# Antibody mutations against a Phenylobacterium NTF2 family protein

The target is a nuclear transport factor 2 family protein from Phenylobacterium.

Target sequence: MSRAEIVRAYLKAIEDRGDSLGCFAEDAVQEEFPNALVPTGARRTLADLREAAERGQGVLRSETYEVINLLESGNVVAAEVLWRGVLAVPLRSLQPGDAMKARFAVFFEFEGDKIRRQRNYDCFEPF

Starting antibody Fv, numbered sequentially along each chain: VH: QVQLVQSGAEVKKPGASVKVSCKASGYTFIYSYIHWVRQAPGQGLEWMGYIDGTNGETKYNEKFRGKATMTSDTSASTAYMELSSLRSDDTAVYYCARSPKLLLVIFYWGQGTTVTVSS VL: DIVMTQSPSTLSASVGDRVTITCKASQDIGNDLAWYQQKPGKAPKLLISDYFGLISGVPSRFSGSGSGTEFTLTISSLQPDDFATYFCQQLKSSAVTFGQGTKLEIK

Co-folded model of the target and the binder:
Amino acid sequence: MSRAEIVRAYLKAIEDRGDSLGCFAEDAVQEEFPNALVPTGARRTLADLREAAERGQGVLRSETYEVINLLESGNVVAAEVLWRGVLAVPLRSLQPGDAMKARFAVFFEFEGDKIRRQRNYDCFEPF
Amino acid sequence: QVQLVQSGAEVKKPGASVKVSCKASGYTFIYSYIHWVRQAPGQGLEWMGYIDGTNGETKYNEKFRGKATMTSDTSASTAYMELSSLRSDDTAVYYCARSPKLLLVIFYWGQGTTVTVSS
Amino acid sequence: DIVMTQSPSTLSASVGDRVTITCKASQDIGNDLAWYQQKPGKAPKLLISDYFGLISGVPSRFSGSGSGTEFTLTISSLQPDDFATYFCQQLKSSAVTFGQGTKLEIK
């Protein structure tokens, strides 16, 4: 399975509420840079990612990741994604059933076939 | 709209037990914690515990361990809280309340169930 | 358990006043706090949390601030509908705790 295929499978697993974290190294780190939803950003270990995934399942009814662009060079995969999340709870001006929308740029650094570092640049539509 | 509808008021004698129900409507009962919160007359909010709507796992406030028993029926989208060996100081309004799983922010509250314990 | 202490216990104010309610945590909880409003005979209602912001339908005169161990709920211009009891809740520990409440009364 190519690194690009691993990234596509990861995003599909999130959509499907499946095991999305098997592709990460045990010492993986995700950085989410400051954005409209998370103004100060976040840095997450694999354990933090497991908790974040479970919380997301309680906050969202569903989500989709439409990959518009996927580039691979060496040990890095970059994905441009149209993301849509339908809310299960109210969030700021949005009601349950409303969709949040964003464009994501995500960089995945691999060690072998495992993601070692992930950097997220999340550009949310206003909410 | 998401709603939590609780069973009606109960009047009990000391030593009896009571089982309060909390039916969730709206989207899925899973991926949620159903909390139980007590409010004695003129008092603040006291958390009793939660049950995980996904798998039925519970966490109790130690004060209520052995006093309260929380259960759920996922197919009926209903949570239950049973109080045993009732005393007059168990007289309170009991709320069920819903948060997303692992989050503790309570977005939805039931209307409350008044339990009165008097001899 | 993380103890949440609110002050004042009772606050008397007039319509149009700016009021501030304080909630103090016994340990650092970061930004993990929520505020609730409760009117007599009614269930509590979520007003604000850090991640979810000011909840849709809650008037913009409500705001929250603070981090670490000290937090405030502010009402910028008090309205008749705002006379109620306010509770904070820490969101850091799964052993949930609330502040004891602040009753906001008409002067």

Every structure and outcome here is a computed prediction, and none has been confirmed by experiment.

## Trial 1: VL S56N

What happens when VL Ser56, in CDR-L2, becomes asparagine?

Result: S56N underperforms in silico, so the start remains the running best. Ser56 touches target Ser93 and hydrogen-bonds to target Gln95 and, backbone to backbone, Arg92. The variant cannot be placed reliably; asparagine may be too bulky here.

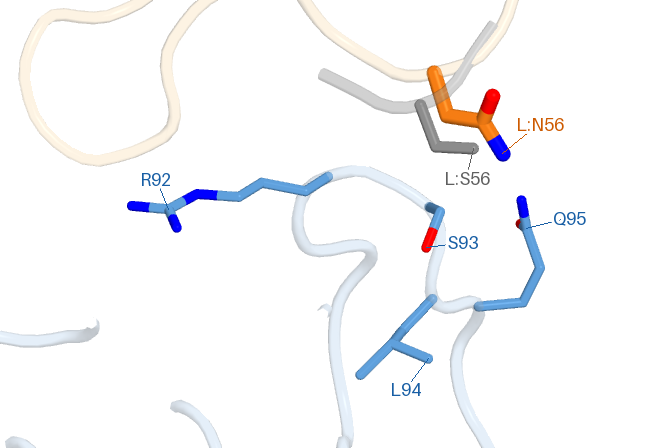
VL S56N near target Arg92, Ser93, Leu94 and Gln95, with the old side chain gray, the new one orange and target residues blue. The close-ups each come from a single predicted structure, whose polar contacts are dashed; the text counts only contacts that most of the models share.

## Trial 2: VL I55Q

How does glutamine fare next door, at VL Ile55?

Result: I55Q underperforms the running best and is dropped. Isoleucine rests against target Pro90, while glutamine's contacts are uncertain. A polar amide is probably a poorer partner for proline's nonpolar ring.

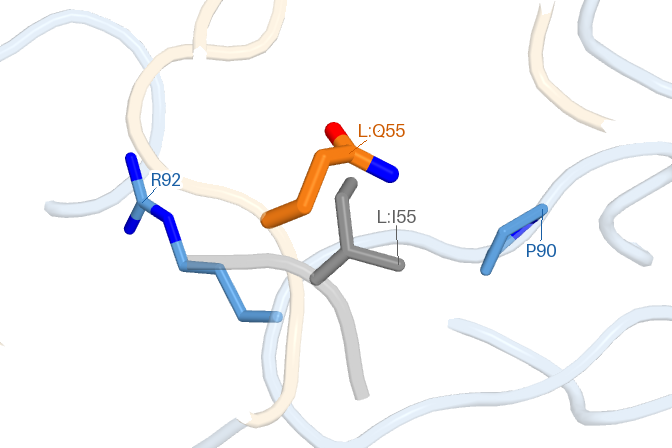
VL I55Q beside target Pro90 and Arg92.

## Trial 3: VH F107E

What if VH Phe107, in CDR-H3, becomes glutamate?

Result: F107E underperforms by a wide margin. Phenylalanine lies against target Val89 and Pro90, and without it no dependable complex emerges. Losing a broad ring from this hydrophobic surface is the likely cost.

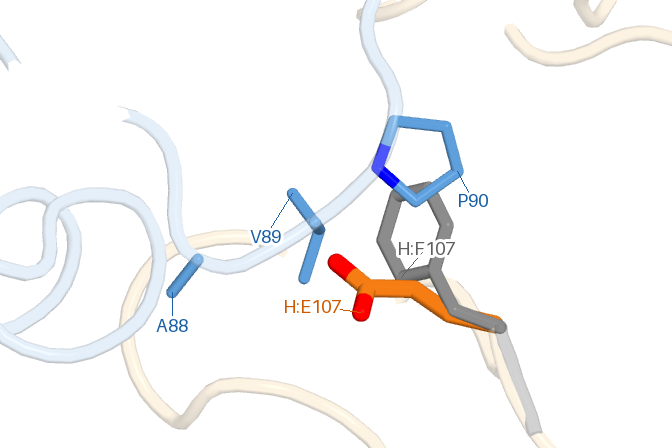
VH F107E laid onto the earlier design's pose, with target Ala88, Val89 and Pro90.

## Trial 4: VH Y31T

In CDR-H1, what does exchanging VH Tyr31 for threonine do?

Result: In silico, Y31T underperforms. Tyrosine leans on target Gln57. The variant's position is unresolved, but threonine may be too short to reach that helix.

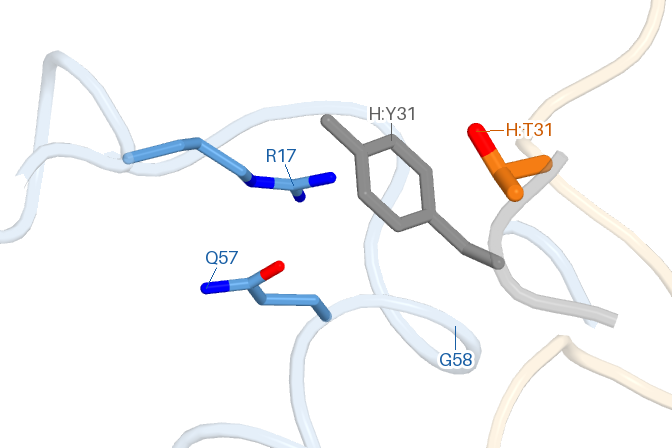
VH Y31T with target Arg17, Gln57 and Gly58.

## Trial 5: VL Y51V

How does valine compare with VL Tyr51 in CDR-L2?

Result: Y51V greatly underperforms. Tyr51 contacts target Leu37 and makes a backbone hydrogen bond with target Arg92. The variant has no trustworthy placement, suggesting that a small branched side chain cannot fill the ring's space.

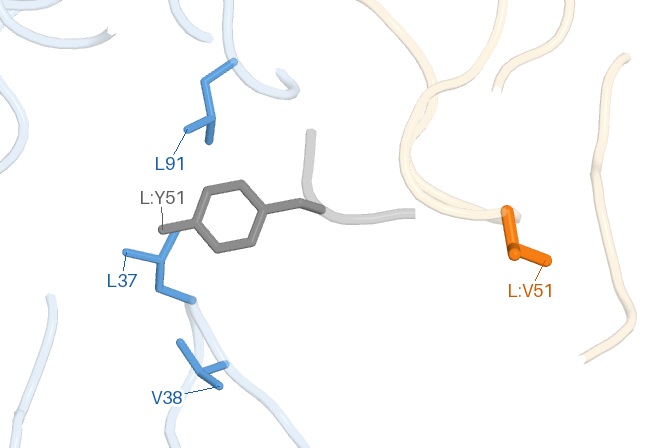
VL Y51V laid onto the earlier design's pose, with target Leu37, Val38 and Leu91.

## Trial 6: VH I106L

What follows when VH Ile106 becomes its isomer, leucine?

Result: I106L underperforms the running best. This CDR-H3 isoleucine has no consistent contact with the target, and the variant's arrangement is uncertain, so the contacts do not explain the loss.

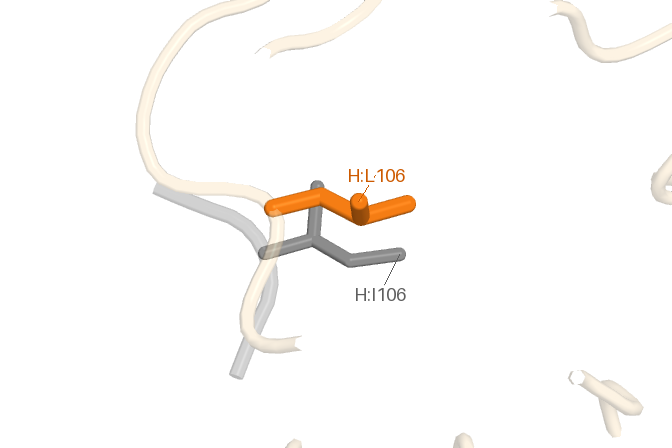
VH I106L, with no target residue close enough to draw.

## Trial 7: VH K101Y

What does tyrosine do in place of VH Lys101, in CDR-H3?

Result: K101Y underperforms in silico. Lysine only grazes target Glu54 and Arg55, and tyrosine yields no clear binding mode. Removing a positive charge near Glu54 may be responsible.

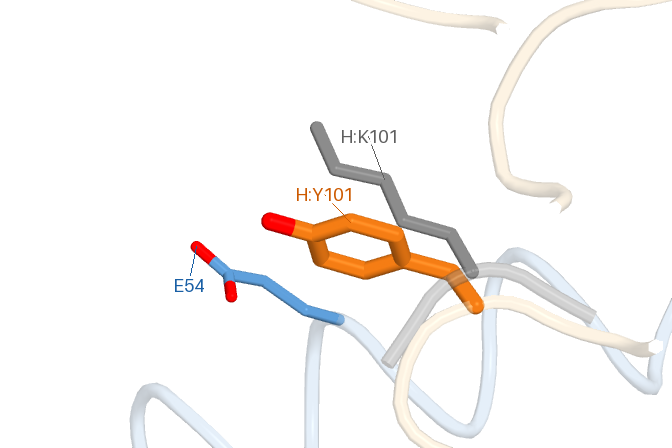
VH K101Y near target Glu54.

## Trial 8: VL F52P

Suppose VL Phe52, in CDR-L2, becomes proline: what then?

Result: The mutation underperforms. Phe52 nestles against target Val59 and Leu91, and its backbone hydrogen-bonds with that of target Arg92. Proline's contacts cannot be assigned, but it lacks both the aromatic ring and a backbone NH, and either could matter.

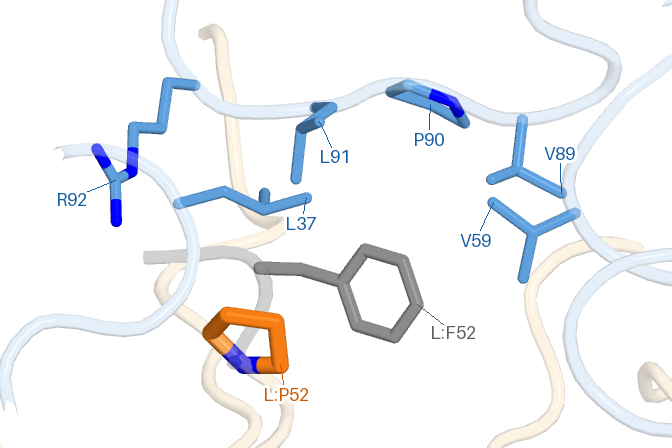
VL F52P among target Leu37, Val59, Val89, Pro90, Leu91 and Arg92.

## Trial 9: VL L54Y

How does the same loop respond to tyrosine at VL Leu54?

Result: L54Y underperforms. Leucine merely brushes target Arg92, and the variant's fit is unresolved, leaving no evident explanation in the contacts.

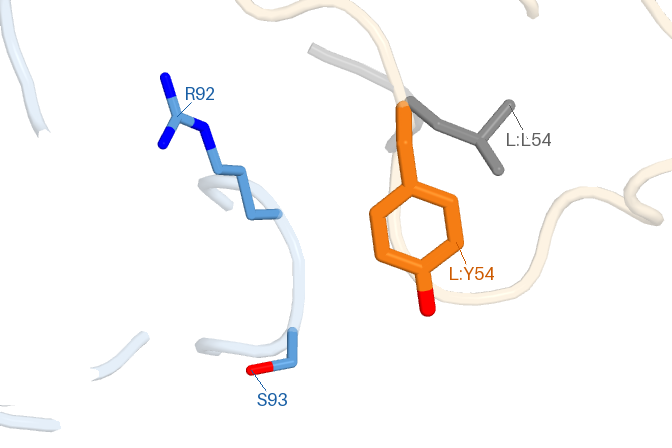
VL L54Y beside target Arg92 and Ser93.

## Trial 10: VH F107M

What about methionine at VH Phe107?

Result: F107M underperforms heavily in silico. The ring's contacts with target Val89 and Pro90 give way to an uncertain complex. Methionine is nonpolar but flexible, so hydrophobicity alone seems insufficient.

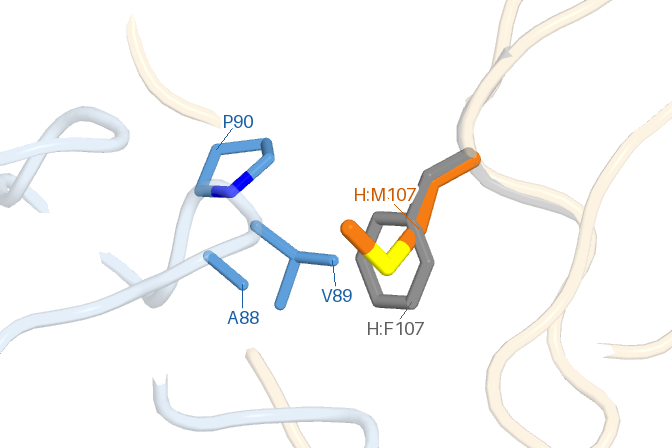
VH F107M laid onto the earlier design's pose, with target Ala88, Val89 and Pro90.

## Trial 11: VH F107I

How does a branched isoleucine do at VH Phe107?

Result: By a large margin, F107I underperforms the running best, which is still the start. No reliable placement is found. Isoleucine probably cannot reproduce the flat face that phenylalanine offers target Val89 and Pro90.

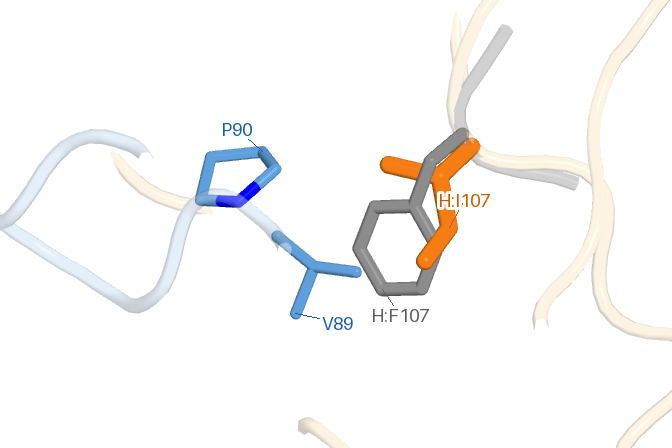
VH F107I with target Val89 and Pro90.

## Trial 12: VH K101R

What about arginine at VH Lys101?

Result: K101R greatly outperforms in silico and becomes the running best. Where lysine skimmed the helix, arginine forms a salt bridge with target Glu54. The charge is unchanged, so the gain plausibly comes from longer reach and a guanidinium group well shaped to pair with a carboxylate. Elsewhere, VL Phe52 gains contact with target Val89.

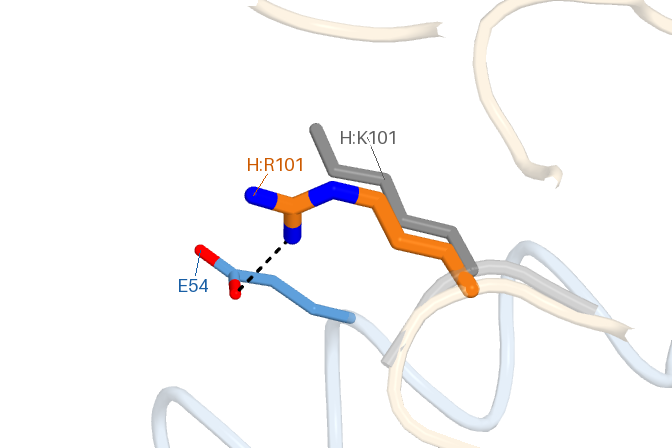
VH K101R near target Glu54.

## Trial 13: VL Y51F

What happens when VL Tyr51 becomes phenylalanine?

Result: Y51F outperforms the running best and is carried forward with VH K101R. Both rings touch target Leu37 and Leu91 in this background, and the backbone hydrogen bond with target Arg92 persists. Unchanged contacts leave the cause open, though these leucines may prefer a ring without a polar hydroxyl.

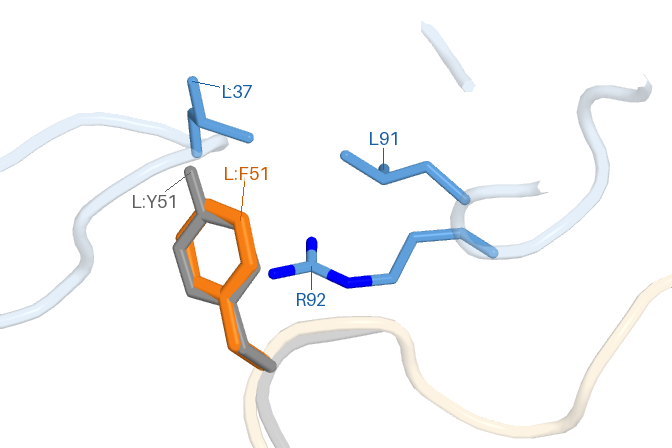
VL Y51F with target Leu37, Leu91 and Arg92.

## Trial 14: VH F107A

How does this design respond to alanine at VH Phe107?

Result: F107A underperforms severely and is discarded. The complex becomes uncertain, and a methyl group presumably covers little of target Val89 and Pro90, where the ring lay.

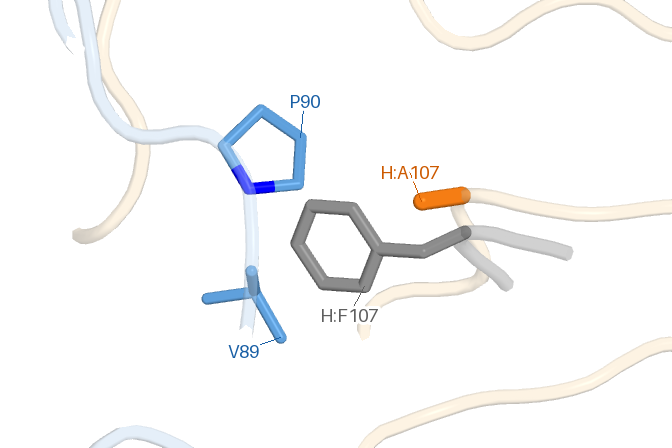
VH F107A with target Val89 and Pro90.

## Trial 15: VL I55R

What does arginine do in place of VL Ile55?

Result: I55R underperforms in silico, so isoleucine stays. Arginine still touches target Pro90, and VH Tyr27 gains contact with target Arg61, so lost contacts are not the explanation. As with glutamine, a polar side chain may suit this spot less than a compact hydrophobic one.

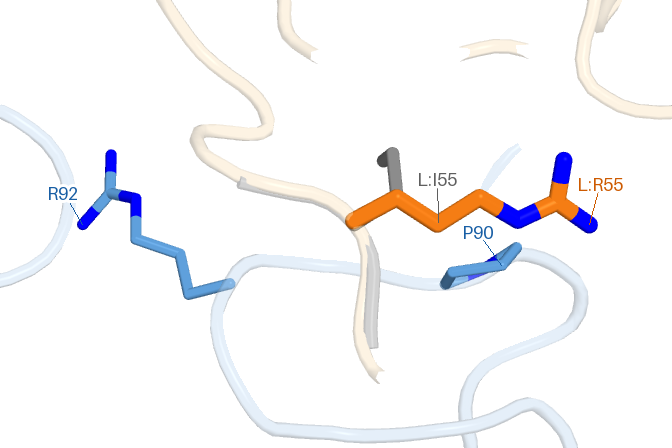
VL I55R beside target Pro90 and Arg92.

## Trial 16: VL F52E

What if VL Phe52 becomes glutamate?

Result: F52E greatly underperforms the running best. Phenylalanine sits among target Val59, Val89 and Leu91, with a backbone bond to target Arg92, whereas the variant cannot be positioned with confidence. Trading the ring for a charge among nonpolar groups is probably costly.

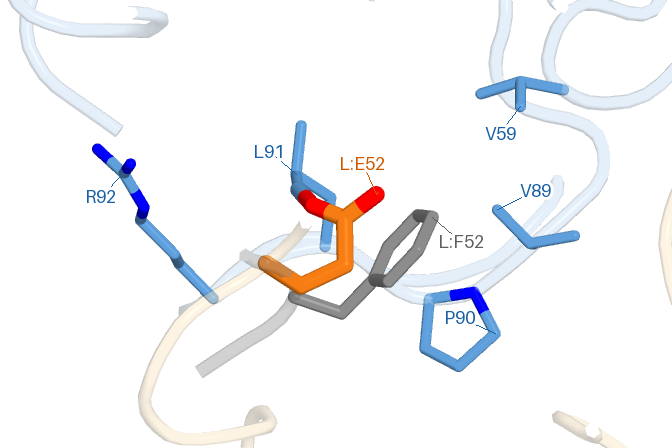
VL F52E among target Val59, Val89, Pro90, Leu91 and Arg92.

## Trial 17: VH L102K

How does lysine compare with VH Leu102 in CDR-H3?

Result: L102K outperforms in silico and is kept. Lysine preserves leucine's contacts with target Glu54 and Arg55 and adds a salt bridge to Glu54. Its hydrocarbon stem appears to stand in for leucine while its amine pairs with the acid.

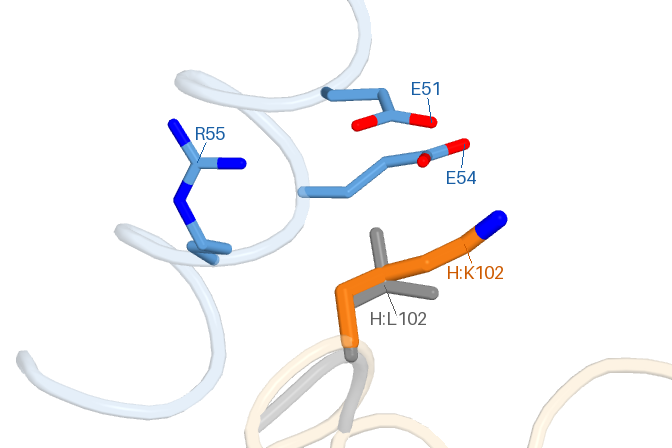
VH L102K with target Glu51, Glu54 and Arg55.

## What this target wants from a binder

The overall best design carries VH K101R, VH L102K and VL Y51F. It far outperforms the start in silico, and its interface is predicted with confidence.

Final sequence: VH: QVQLVQSGAEVKKPGASVKVSCKASGYTFIYSYIHWVRQAPGQGLEWMGYIDGTNGETKYNEKFRGKATMTSDTSASTAYMELSSLRSDDTAVYYCARSPRKLLVIFYWGQGTTVTVSS VL: DIVMTQSPSTLSASVGDRVTITCKASQDIGNDLAWYQQKPGKAPKLLISDFFGLISGVPSRFSGSGSGTEFTLTISSLQPDDFATYFCQQLKSSAVTFGQGTKLEIK

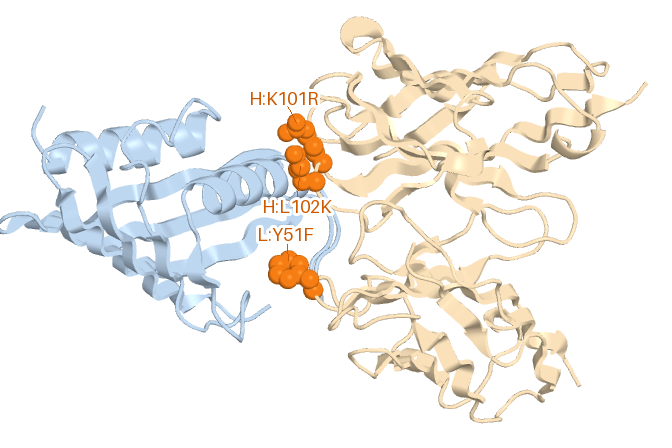
The whole final complex, with the target pale blue, the binder pale orange and side chains that differ from the start as orange spheres.

Along the target's helix, the predictions favor long, positive side chains: VH Arg101 and Lys102 both pair with target Glu54, and arginine is preferred to lysine at VH 101. Nearby, VH Leu103 meets target Arg55, VH Pro100 meets target Gly58 and Val59, and VH Tyr27 hydrogen-bonds to the Gly58 backbone, though these binder positions were never varied. VH Tyr31, against target Arg17 and Gln57, is favored over threonine.

On the target's hydrophobic surface, the predictions favor phenylalanine: at VH 107 against Val89 and Pro90, at VL 51 against Leu37 and Leu91, and at VL 52 against Val59, Val89 and Leu91. They also favor keeping CDR-L2's backbone bonds to target Arg92, nonpolar VL Ile55 on target Pro90, and small VL Ser56 bonded to target Gln95.

The largest predicted penalties come from replacing VH Phe107 with a nonaromatic residue, shrinking VL 51 to valine or putting glutamate at VL 52. Proline at VL 52 and polar residues at VL 55 are also disfavored. Even VH Ile106 and VL Leu54, which make little or no contact with the target, do better in the predictions than the replacements tried.